The target is an archaeal nascent polypeptide-associated complex protein: MFPGMGGRGMNPAKMKQMMKQMGINTRELNDVEEIIIKTADSNIIIENANVTIMTVQGSDTYQIVGDAREVPKELDIPEDDIKLVMEQTGVSEEEAREALKNSTGDLAEAIVALSSA

The starting binder is an antibody Fv: VH: QVQLVQSGAEVKKPGASVKVSCKASGYAFRFFIINWVRQAPGQGLEWMGDIITLLDIAQYDKKFQGRVTMTRDTSISTAYMELSRLRSDDTAVYYCARSPMVPTPHRSFDVWGQGTTVTVSS VL: DIQMTQSPSFLSASVGDRVTITCRASQGVDKYLAWYQQKPEKAPKRLIYAASNLASGVPSRFSGSGSGTEFTLTISSLQPEDFATYYCQQLYGDSRTFGQGTKLEIK

Modelled complex:
């Protein structure tokens, strides 16, 4: 009866029963406000999301459908790096911060950029 | 991103069979259902059946029972629909469409393939 | 089998109009209903799922309502890109049947 066997269509109640008998559990999360996936370089924000959790043999899988957008993270620039750039180049804190931002946090690149003239 | 890409157009004679493929990418193929829908020229959409990918279980609409076979190969993330004993009124665009494997009202078809034109000429 | 009947089959309207399309099921389908838009020679695109939820990337001028046997799709202010054929689909029965479609044409 199982793999490769064709049959009649299956309404939701029959599907739920069959899945339960096969050890597949599903749970829908209602009223999800947003989903945030934080990565090293960016955040993925998903709104209007429908989330289904499917458990098979103790492993959970999250099925997400929604409006996804990716927002770059702000660089975390250490204060010590800003001070070093200021000391090496004589520029203001804001100029040092902007140079480091433009150099993706690379001290050498920021100093070179500010020293080029 | 999430994508269903179907095989190319087919021209067949009455009595023949056709097998259309639907290759998935960008998601965990085995945890979604692949549905097959056709549309004859100038006509509406007609659900043919589906394949529950995780379980390798196919379900067919009564109209196609006995003539259609729906399968999948999870190793290449591909679903197949084969329709046999073709007639001229099987001339249609055949679509695959993904749906979540859930028993709830959220089981609609969120991603569609581009369609495969099958022409059966006498 | 659950039959889905759309009304009207054809609709002519102008840009800016409010448009309503009705879908009736031959028996109750709870909220197991979706709406799709199809433009010529293109695959259908989902607009509404679970009767009233707006799908990802769909403009807010689209809305759905209803449960049981009667459902509506509303476009609050028709835009040029909305001229298409619209289908409802029930997902409650053994089959997943579509309505016959409503062709929305420019007046």
């Amino acid at each position: 009866m199982f793999p490769g066997m064709g049959g009649r269509g299956m309404n939701p109640a029959k599907m739920k029963q069959m899945m339960k008998q096969m050890g597949i559990n599903t749970r829908e999360l209602n009223d999800v406000e947003e989903i945030i996936i934080k990565t090293a370089d960016s955040n993925i924000i998903i709104e209007n999301a429908n989330v289904t959790i499917m458990t098979v043999q103790g492993s959970d899988t999250y099925q997400i459908v929604g409006d996804a957008r990716e927002v770059p993270k702000e660089l975390d620039i250490p204060e010590d790096d800003i001070k070093l750039v200021m000391e090496q180049t004589g520029v203001s804190e804001e100029e040092a911060r902007e140079a480091l931002k433009n150099s993706t946090g690379d001290l050498a690149e920021a100093i070179v950029a500010l020293s080029s003239a | 991103q999430v994508q269903l890409v179907q095989s190319g157009a087919e021209v067949k004679k009455p009595g023949a069979s056709v097998k259309v493929s639907c290759k998935a990418s960008g998601y965990a193929f085995r945890f979604f259902i692949i549905n097959w829908v056709r549309q004859a020229p100038g006509q509406g959409l007609e659900w043919m059946g589906d394949i529950i990918t995780l379980l390798d279980i196919a379900q067919y609409d009564k109209k196609f029972q006995g003539r259609v076979t729906m399968t999948r190969d999870t190793s290449i993330s591909t679903a197949y629909m084969e329709l046999s004993r073709l007639r001229s009124d099987d001339t249609a665009v055949y679509y695959c469409a993904r749906s979540p494997m859930v028993p709830t009202p959220h089981r609609s078809f969120d991603v569609w393939g581009q369609g495969t034109t099958v022409t059966v000429s006498s | 089998d659950i039959q889905m009947t759309q009304s009207p089959s054809f609709l002519s309207a102008s840009v800016g109009d409010r448009v309503t399309i009705t879908c009736r099921a031959s028996q109750g389908v709870d909220k197991y209903l979706a709406w799709y838009q199809q433009k010529p020679e293109k695959a259908p695109k989902r607009l509404i799922y679970a009767a009233s939820n707006l799908a990802s990337g769909v403009p807010s001028r689209f809305s759905g309502s209803g449960s049981g046997t009667e459902f509506t799709l509303t476009i609050s202010s028709l835009q040029p890109e909305d001229f298409a054929t619209y289908y409802c689909q029930q997902l409650y029965g053994d089959s997943r049947t579509f309505g016959q479609g409503t062709k929305l044409e420019i007046k």

The site spans a methionine-rich helical stretch (P12 to M22), its flanking loops, and a strand surface carrying T26, E28, N50, T52, M54, Q63 and V65, with D67 in the loop beyond. Target residues have no prefix, while H: and L: mark the binder's heavy and light chains, each numbered sequentially. All structures and binding effects here are computed, not measured. Each mutant is compared with the parent, the best design so far.

Q: In short, what is the expected effect of L:Y49E/L:G93R on binding?

A: Essentially none is expected, so the parent stays. Framework residue L:Y49 hydrogen-bonds to N50, whereas glutamate only grazes V65. In CDR-L3, arginine skims M10 and N11 much as glycine does. L:Y92 gains contact with N11 and P12 while H:Q59 loses its bond to the M10 backbone, so gains and losses may cancel.

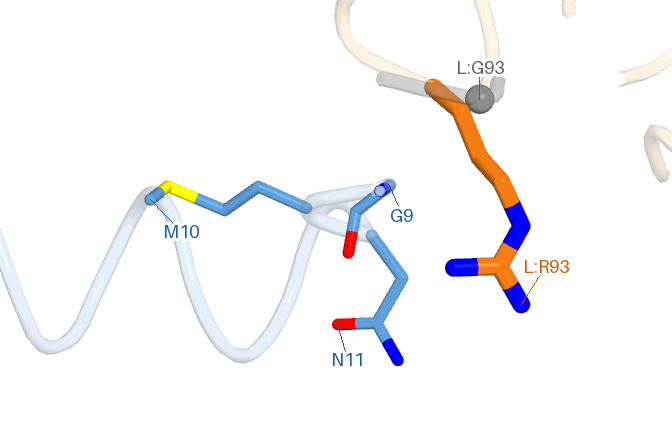
L:G93R near G9, M10 and N11, with the old binder laid onto the new pose, the old residue gray, the new one orange and target residues blue. Only one of the repeated predictions is pictured each time, with dashes for its possible hydrogen bonds; only those that persist from model to model count as bonds in the text.

Q: Would L:S56Y/L:D94L tighten or loosen the grip on the target?

A: Neither, by prediction, and the parent stands. In CDR-L2, tyrosine rests against D67 but gives up serine's hydrogen bonds to G66 and D67. In CDR-L3, leucine lies against G9 and M10, without aspartate's salt bridge to K14 or its backbone bond to M10. New packing seems to offset the lost polar contacts.

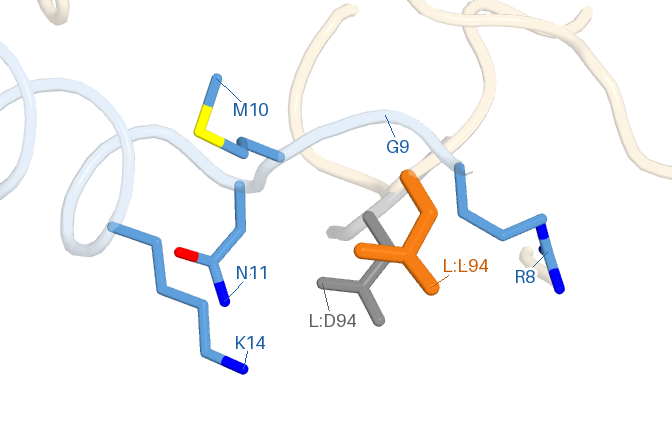
L:D94L beside G9, M10 and K14.

Q: Is H:M101D tolerated without loss of affinity?

A: No, predicted affinity falls sharply. This CDR-H3 methionine nestles against M19 and M54, bridging helix and strand. The mutant cannot be placed reliably, so its contacts are unknown, but burying a charge between two methionines is probably costly.

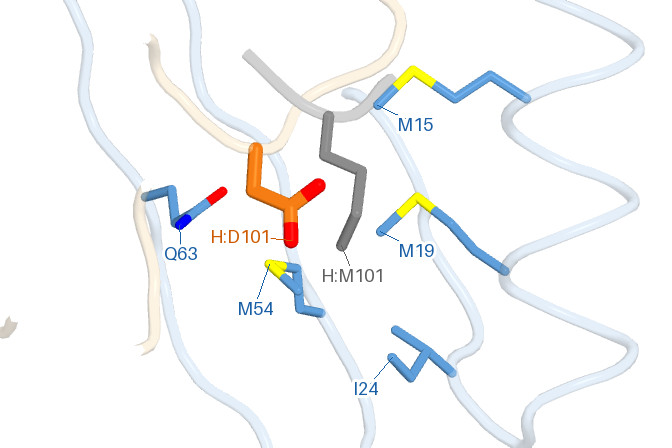
H:M101D among M15, M19, I24, M54 and Q63.

Q: Would the H:H106A/L:D94W mutant bind more weakly than the parent, or more strongly?

A: More strongly, the prediction says, and it becomes the parent. In CDR-H3, alanine gives up histidine's contact with E28 and hydrogen bond to N50, and sits against N50 and V65. Tryptophan covers G7 and M10 at the price of the K14 salt bridge. The pose shifts, bringing H:P100 and the H:M101 backbone to Q63, and H:V102 to T26. The smaller residue may let CDR-H3 settle onto the strands, though neither mutation can be credited alone.

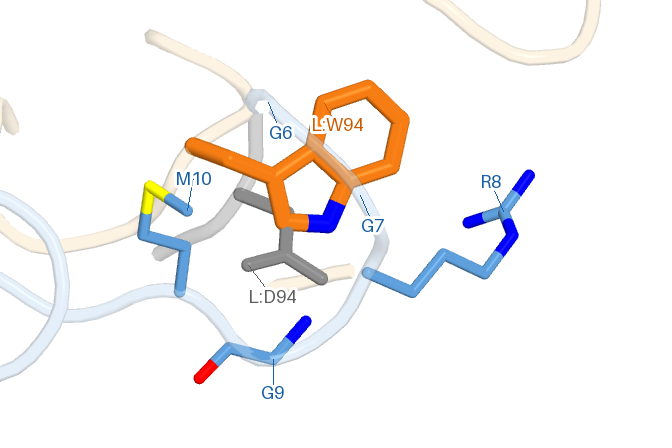
L:D94W along G6 to M10, with the old binder laid onto the new pose.

Q: Briefly, what should L:Y92R do to binding?

A: It is expected to diminish binding. The CDR-L3 tyrosine lies against N11 and P12 at the start of the helix, and the arginine mutant has no trustworthy pose. Aromatic rings stack well on proline, which a flexible, charged chain may fail to reproduce.

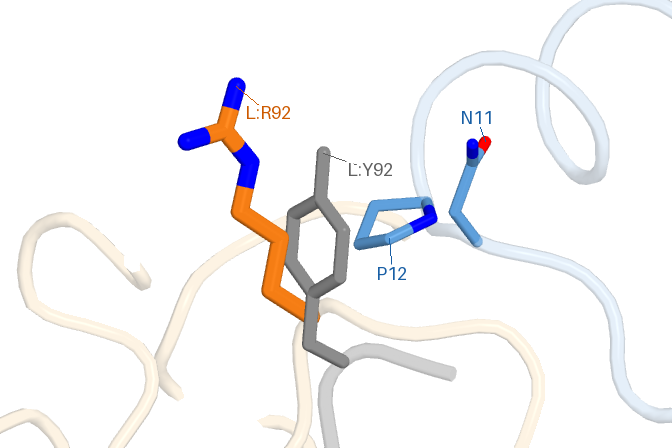
L:Y92R next to N11 and P12.

Q: Would H:R107M tighten the hold on the target or loosen it?

A: It is predicted to tighten it, and the mutation is carried forward. The contacts do not explain why: this CDR-H3 arginine only brushes M15, methionine makes no lasting target contact, and L:Y49 loses touch with V65. Removing a charge near a nonpolar surface is one possible benefit.

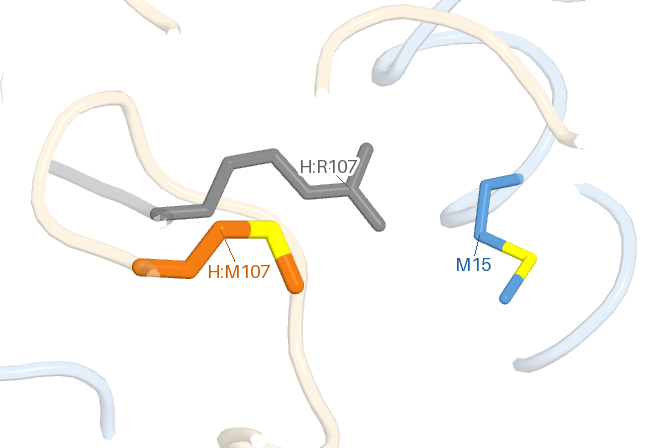
H:R107M near M15.

Q: Can the binder accept H:P103W/L:Y92L without losing affinity?

A: No, modelled affinity drops. H:P103 in CDR-H3 fits against P12, M15 and K16, while tryptophan leaves K16 and reaches toward M10 and N11. Leucine keeps tyrosine's contact with P12 but loses N11. The pose shifts, and CDR-H3 loses packing against I24, T26 and N50. The large ring may lever the loop out of place, although the leucine could share the blame.

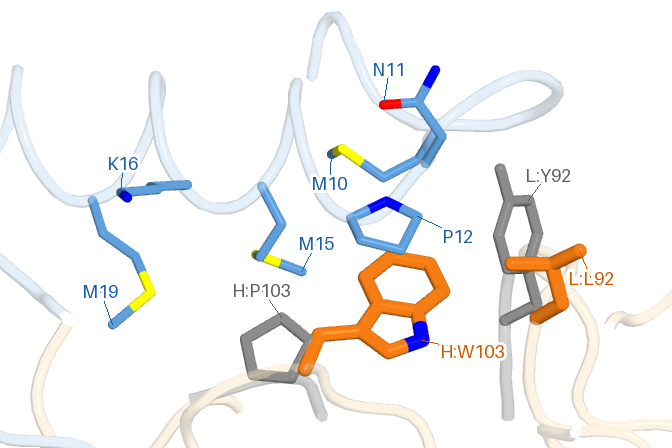
H:P103W/L:Y92L around N11, P12, M15 and K16.

Q: Would H:V102N/L:L54F bind more weakly or more strongly than the parent?

A: Far more weakly, as computed. Valine in CDR-H3 touches K16, T26, T52, M54 and Q63. Asparagine hydrogen-bonds to T26, E28 and T52, but loses K16, M54 and the backbone bond to Q63. Either residue at L:54 in CDR-L2 merely grazes D67, so suspicion falls on the asparagine. Its new bonds probably cannot repay the lost packing and the cost of shedding water.

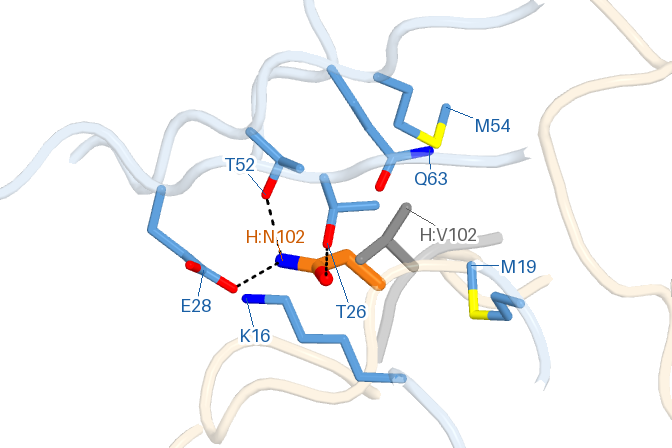
H:V102N among K16, T26, E28, T52, M54 and Q63.

Q: What effect on binding is expected from H:L55N?

A: Binding is expected to diminish. This CDR-H2 leucine presses against M22 and I24, which asparagine hardly reaches, and H:M101 also loses I24. The two side chains are similar in size, so this patch appears to need a nonpolar partner.

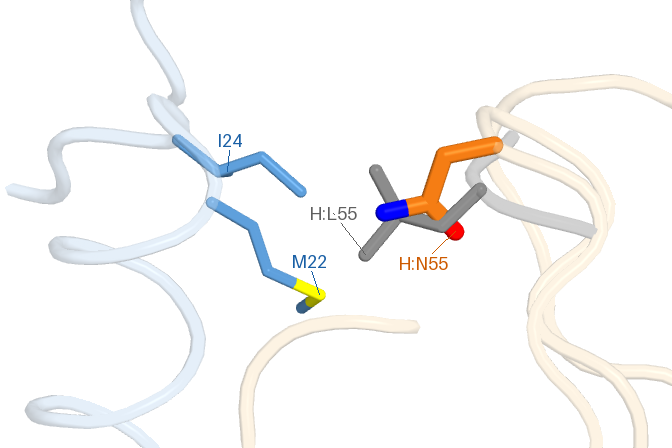
H:L55N beside M22 and I24.

Q: Would H:I52L/H:P103F make the grip tighter or looser?

A: Looser, according to the prediction. In CDR-H2, leucine meets M15 and M19, where isoleucine only skims M15. Phenylalanine keeps proline's contacts with P12 and M15 and trades K16 for M19. The pose shifts and, despite some gains elsewhere, CDR-H3 loses packing against I24, T26 and Q63. Both aromatic replacements of H:P103 accompany such a shift, which suggests limited room, though neither is tested alone.

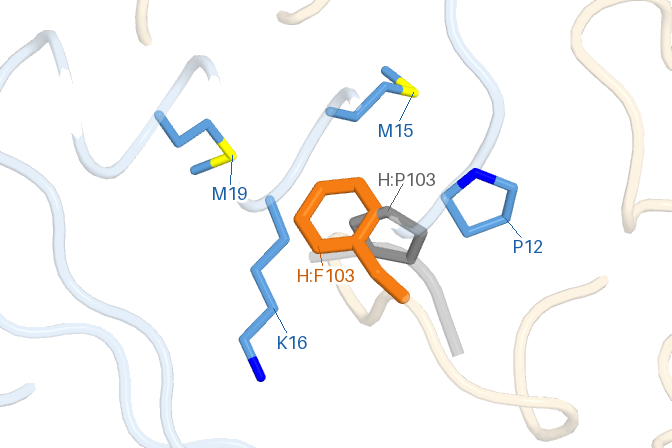
H:P103F facing P12, M15, K16 and M19.

Q: Is H:P100S/H:A106V tolerated with affinity intact?

A: No, computed affinity is lost. Proline in CDR-H3 rests on Q63 and V65, whereas serine offers a hydrogen bond to Q63. Valine keeps alanine's contact with N50 but not V65. The pose shifts, and heavy-chain contacts with T61, M22 and I24 disappear while others form. Proline and alanine together seem to fit the strand surface better.

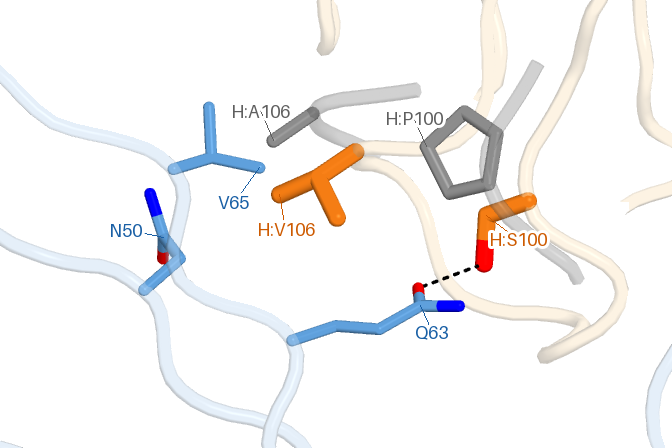
H:P100S/H:A106V near N50, Q63 and V65.

Q: Would H:V102Y/L:S95P be a weaker binder than the parent, or a stronger one?

A: A stronger one, as modelled, and it becomes the parent. Tyrosine keeps valine's contacts with K16, T26 and T52 and the backbone bond to Q63. It gives up M54, but reaches E28 and hydrogen-bonds to both T26 and E28. Unlike asparagine, it adds polar bonds while preserving much of the packing, a plausible source of the gain. Neither residue at L:95 holds onto the target, but proline may help by stiffening CDR-L3, where L:W94 now meets N11.

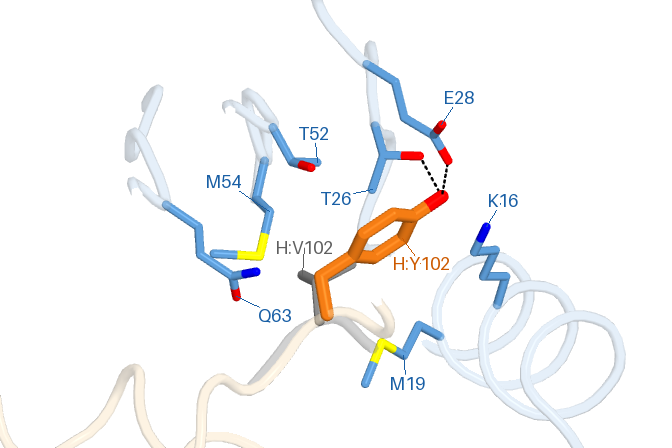
H:V102Y among K16, T26, E28, T52, M54 and Q63.

Q: Put simply, how is H:M101P expected to affect binding?

A: It is expected to diminish binding greatly. Proline still touches M54, but the backbone hydrogen bond to Q63 is gone, and contacts with M18 and D67 are lost elsewhere. Proline has no amide hydrogen and restricts the backbone, so it may both break the bond and distort the loop. Being nonpolar is apparently not enough here.

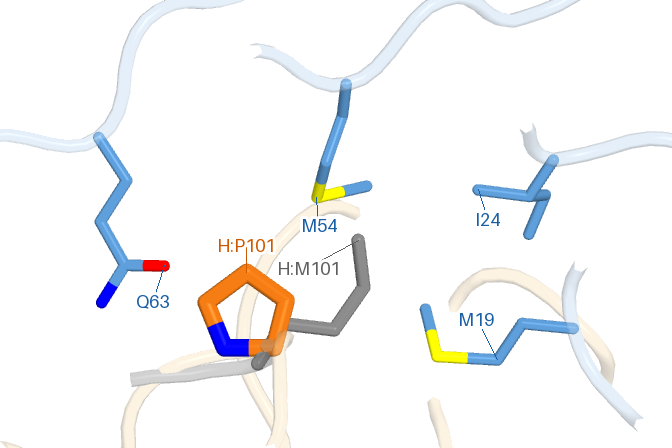
H:M101P among M19, I24, M54 and Q63.

Q: Would H:T104P/L:Y49S tighten or loosen the binder's grip?

A: It is predicted to loosen it severely. In the parent, H:T104 in CDR-H3 hydrogen-bonds to N50 and L:Y49 to D67, each also lying against its partner. The mutant yields no dependable pose. Proline removes a hydroxyl and serine shortens the reach, so both links may fail. The earlier neutral mutant containing L:Y49E hints that proline is the larger problem, but it comes from a different parent.

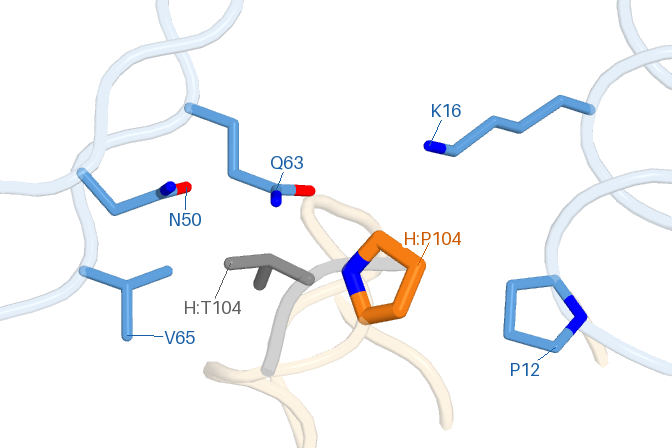
H:T104P near N50, Q63 and V65, with the mutant laid onto the parent's pose.

The best design carries H:V102Y/H:H106A/H:R107M/L:D94W/L:S95P. It is predicted to bind far better than the start, and its interface is modelled with confidence.

Its sequence is: VH: QVQLVQSGAEVKKPGASVKVSCKASGYAFRFFIINWVRQAPGQGLEWMGDIITLLDIAQYDKKFQGRVTMTRDTSISTAYMELSRLRSDDTAVYYCARSPMYPTPAMSFDVWGQGTTVTVSS VL: DIQMTQSPSFLSASVGDRVTITCRASQGVDKYLAWYQQKPEKAPKRLIYAASNLASGVPSRFSGSGSGTEFTLTISSLQPEDFATYYCQQLYGWPRTFGQGTKLEIK

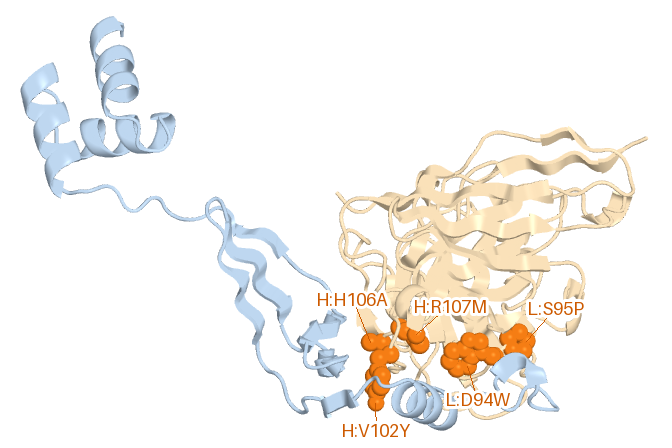
The final complex, with the target pale blue, the binder pale orange and the side chains that differ from the start as orange spheres.

Against this target, the predictions favor a CDR-H3 that spans helix and strands. That means proline at H:100 against Q63 and V65, methionine at H:101 against M54 with its backbone bonded to Q63, and a residue at H:102 that both packs and hydrogen-bonds, as tyrosine does with T26 and E28. A compact proline at H:103 suits the helix, threonine at H:104 bonds to N50, and a small alanine at H:106 fits over V65. Methionine is preferred to arginine at H:107, the only gain traced to a single mutation.

Around that loop, the predictions favor nonpolar H:L55 against M18, M22 and I24, aromatic L:Y92 on N11 and P12, and L:W94 on M10, N11 and M15 with L:P95 beside it, while L:R46, L:Y49 and L:S56 hold D67. They disfavor aspartate or proline at H:101, asparagine at H:55 and arginine at L:92. On the less certain evidence of paired mutations, they also argue against large rings at H:103, proline at H:104, and small polar residues at H:100 or H:102 that gain hydrogen bonds by giving up packing.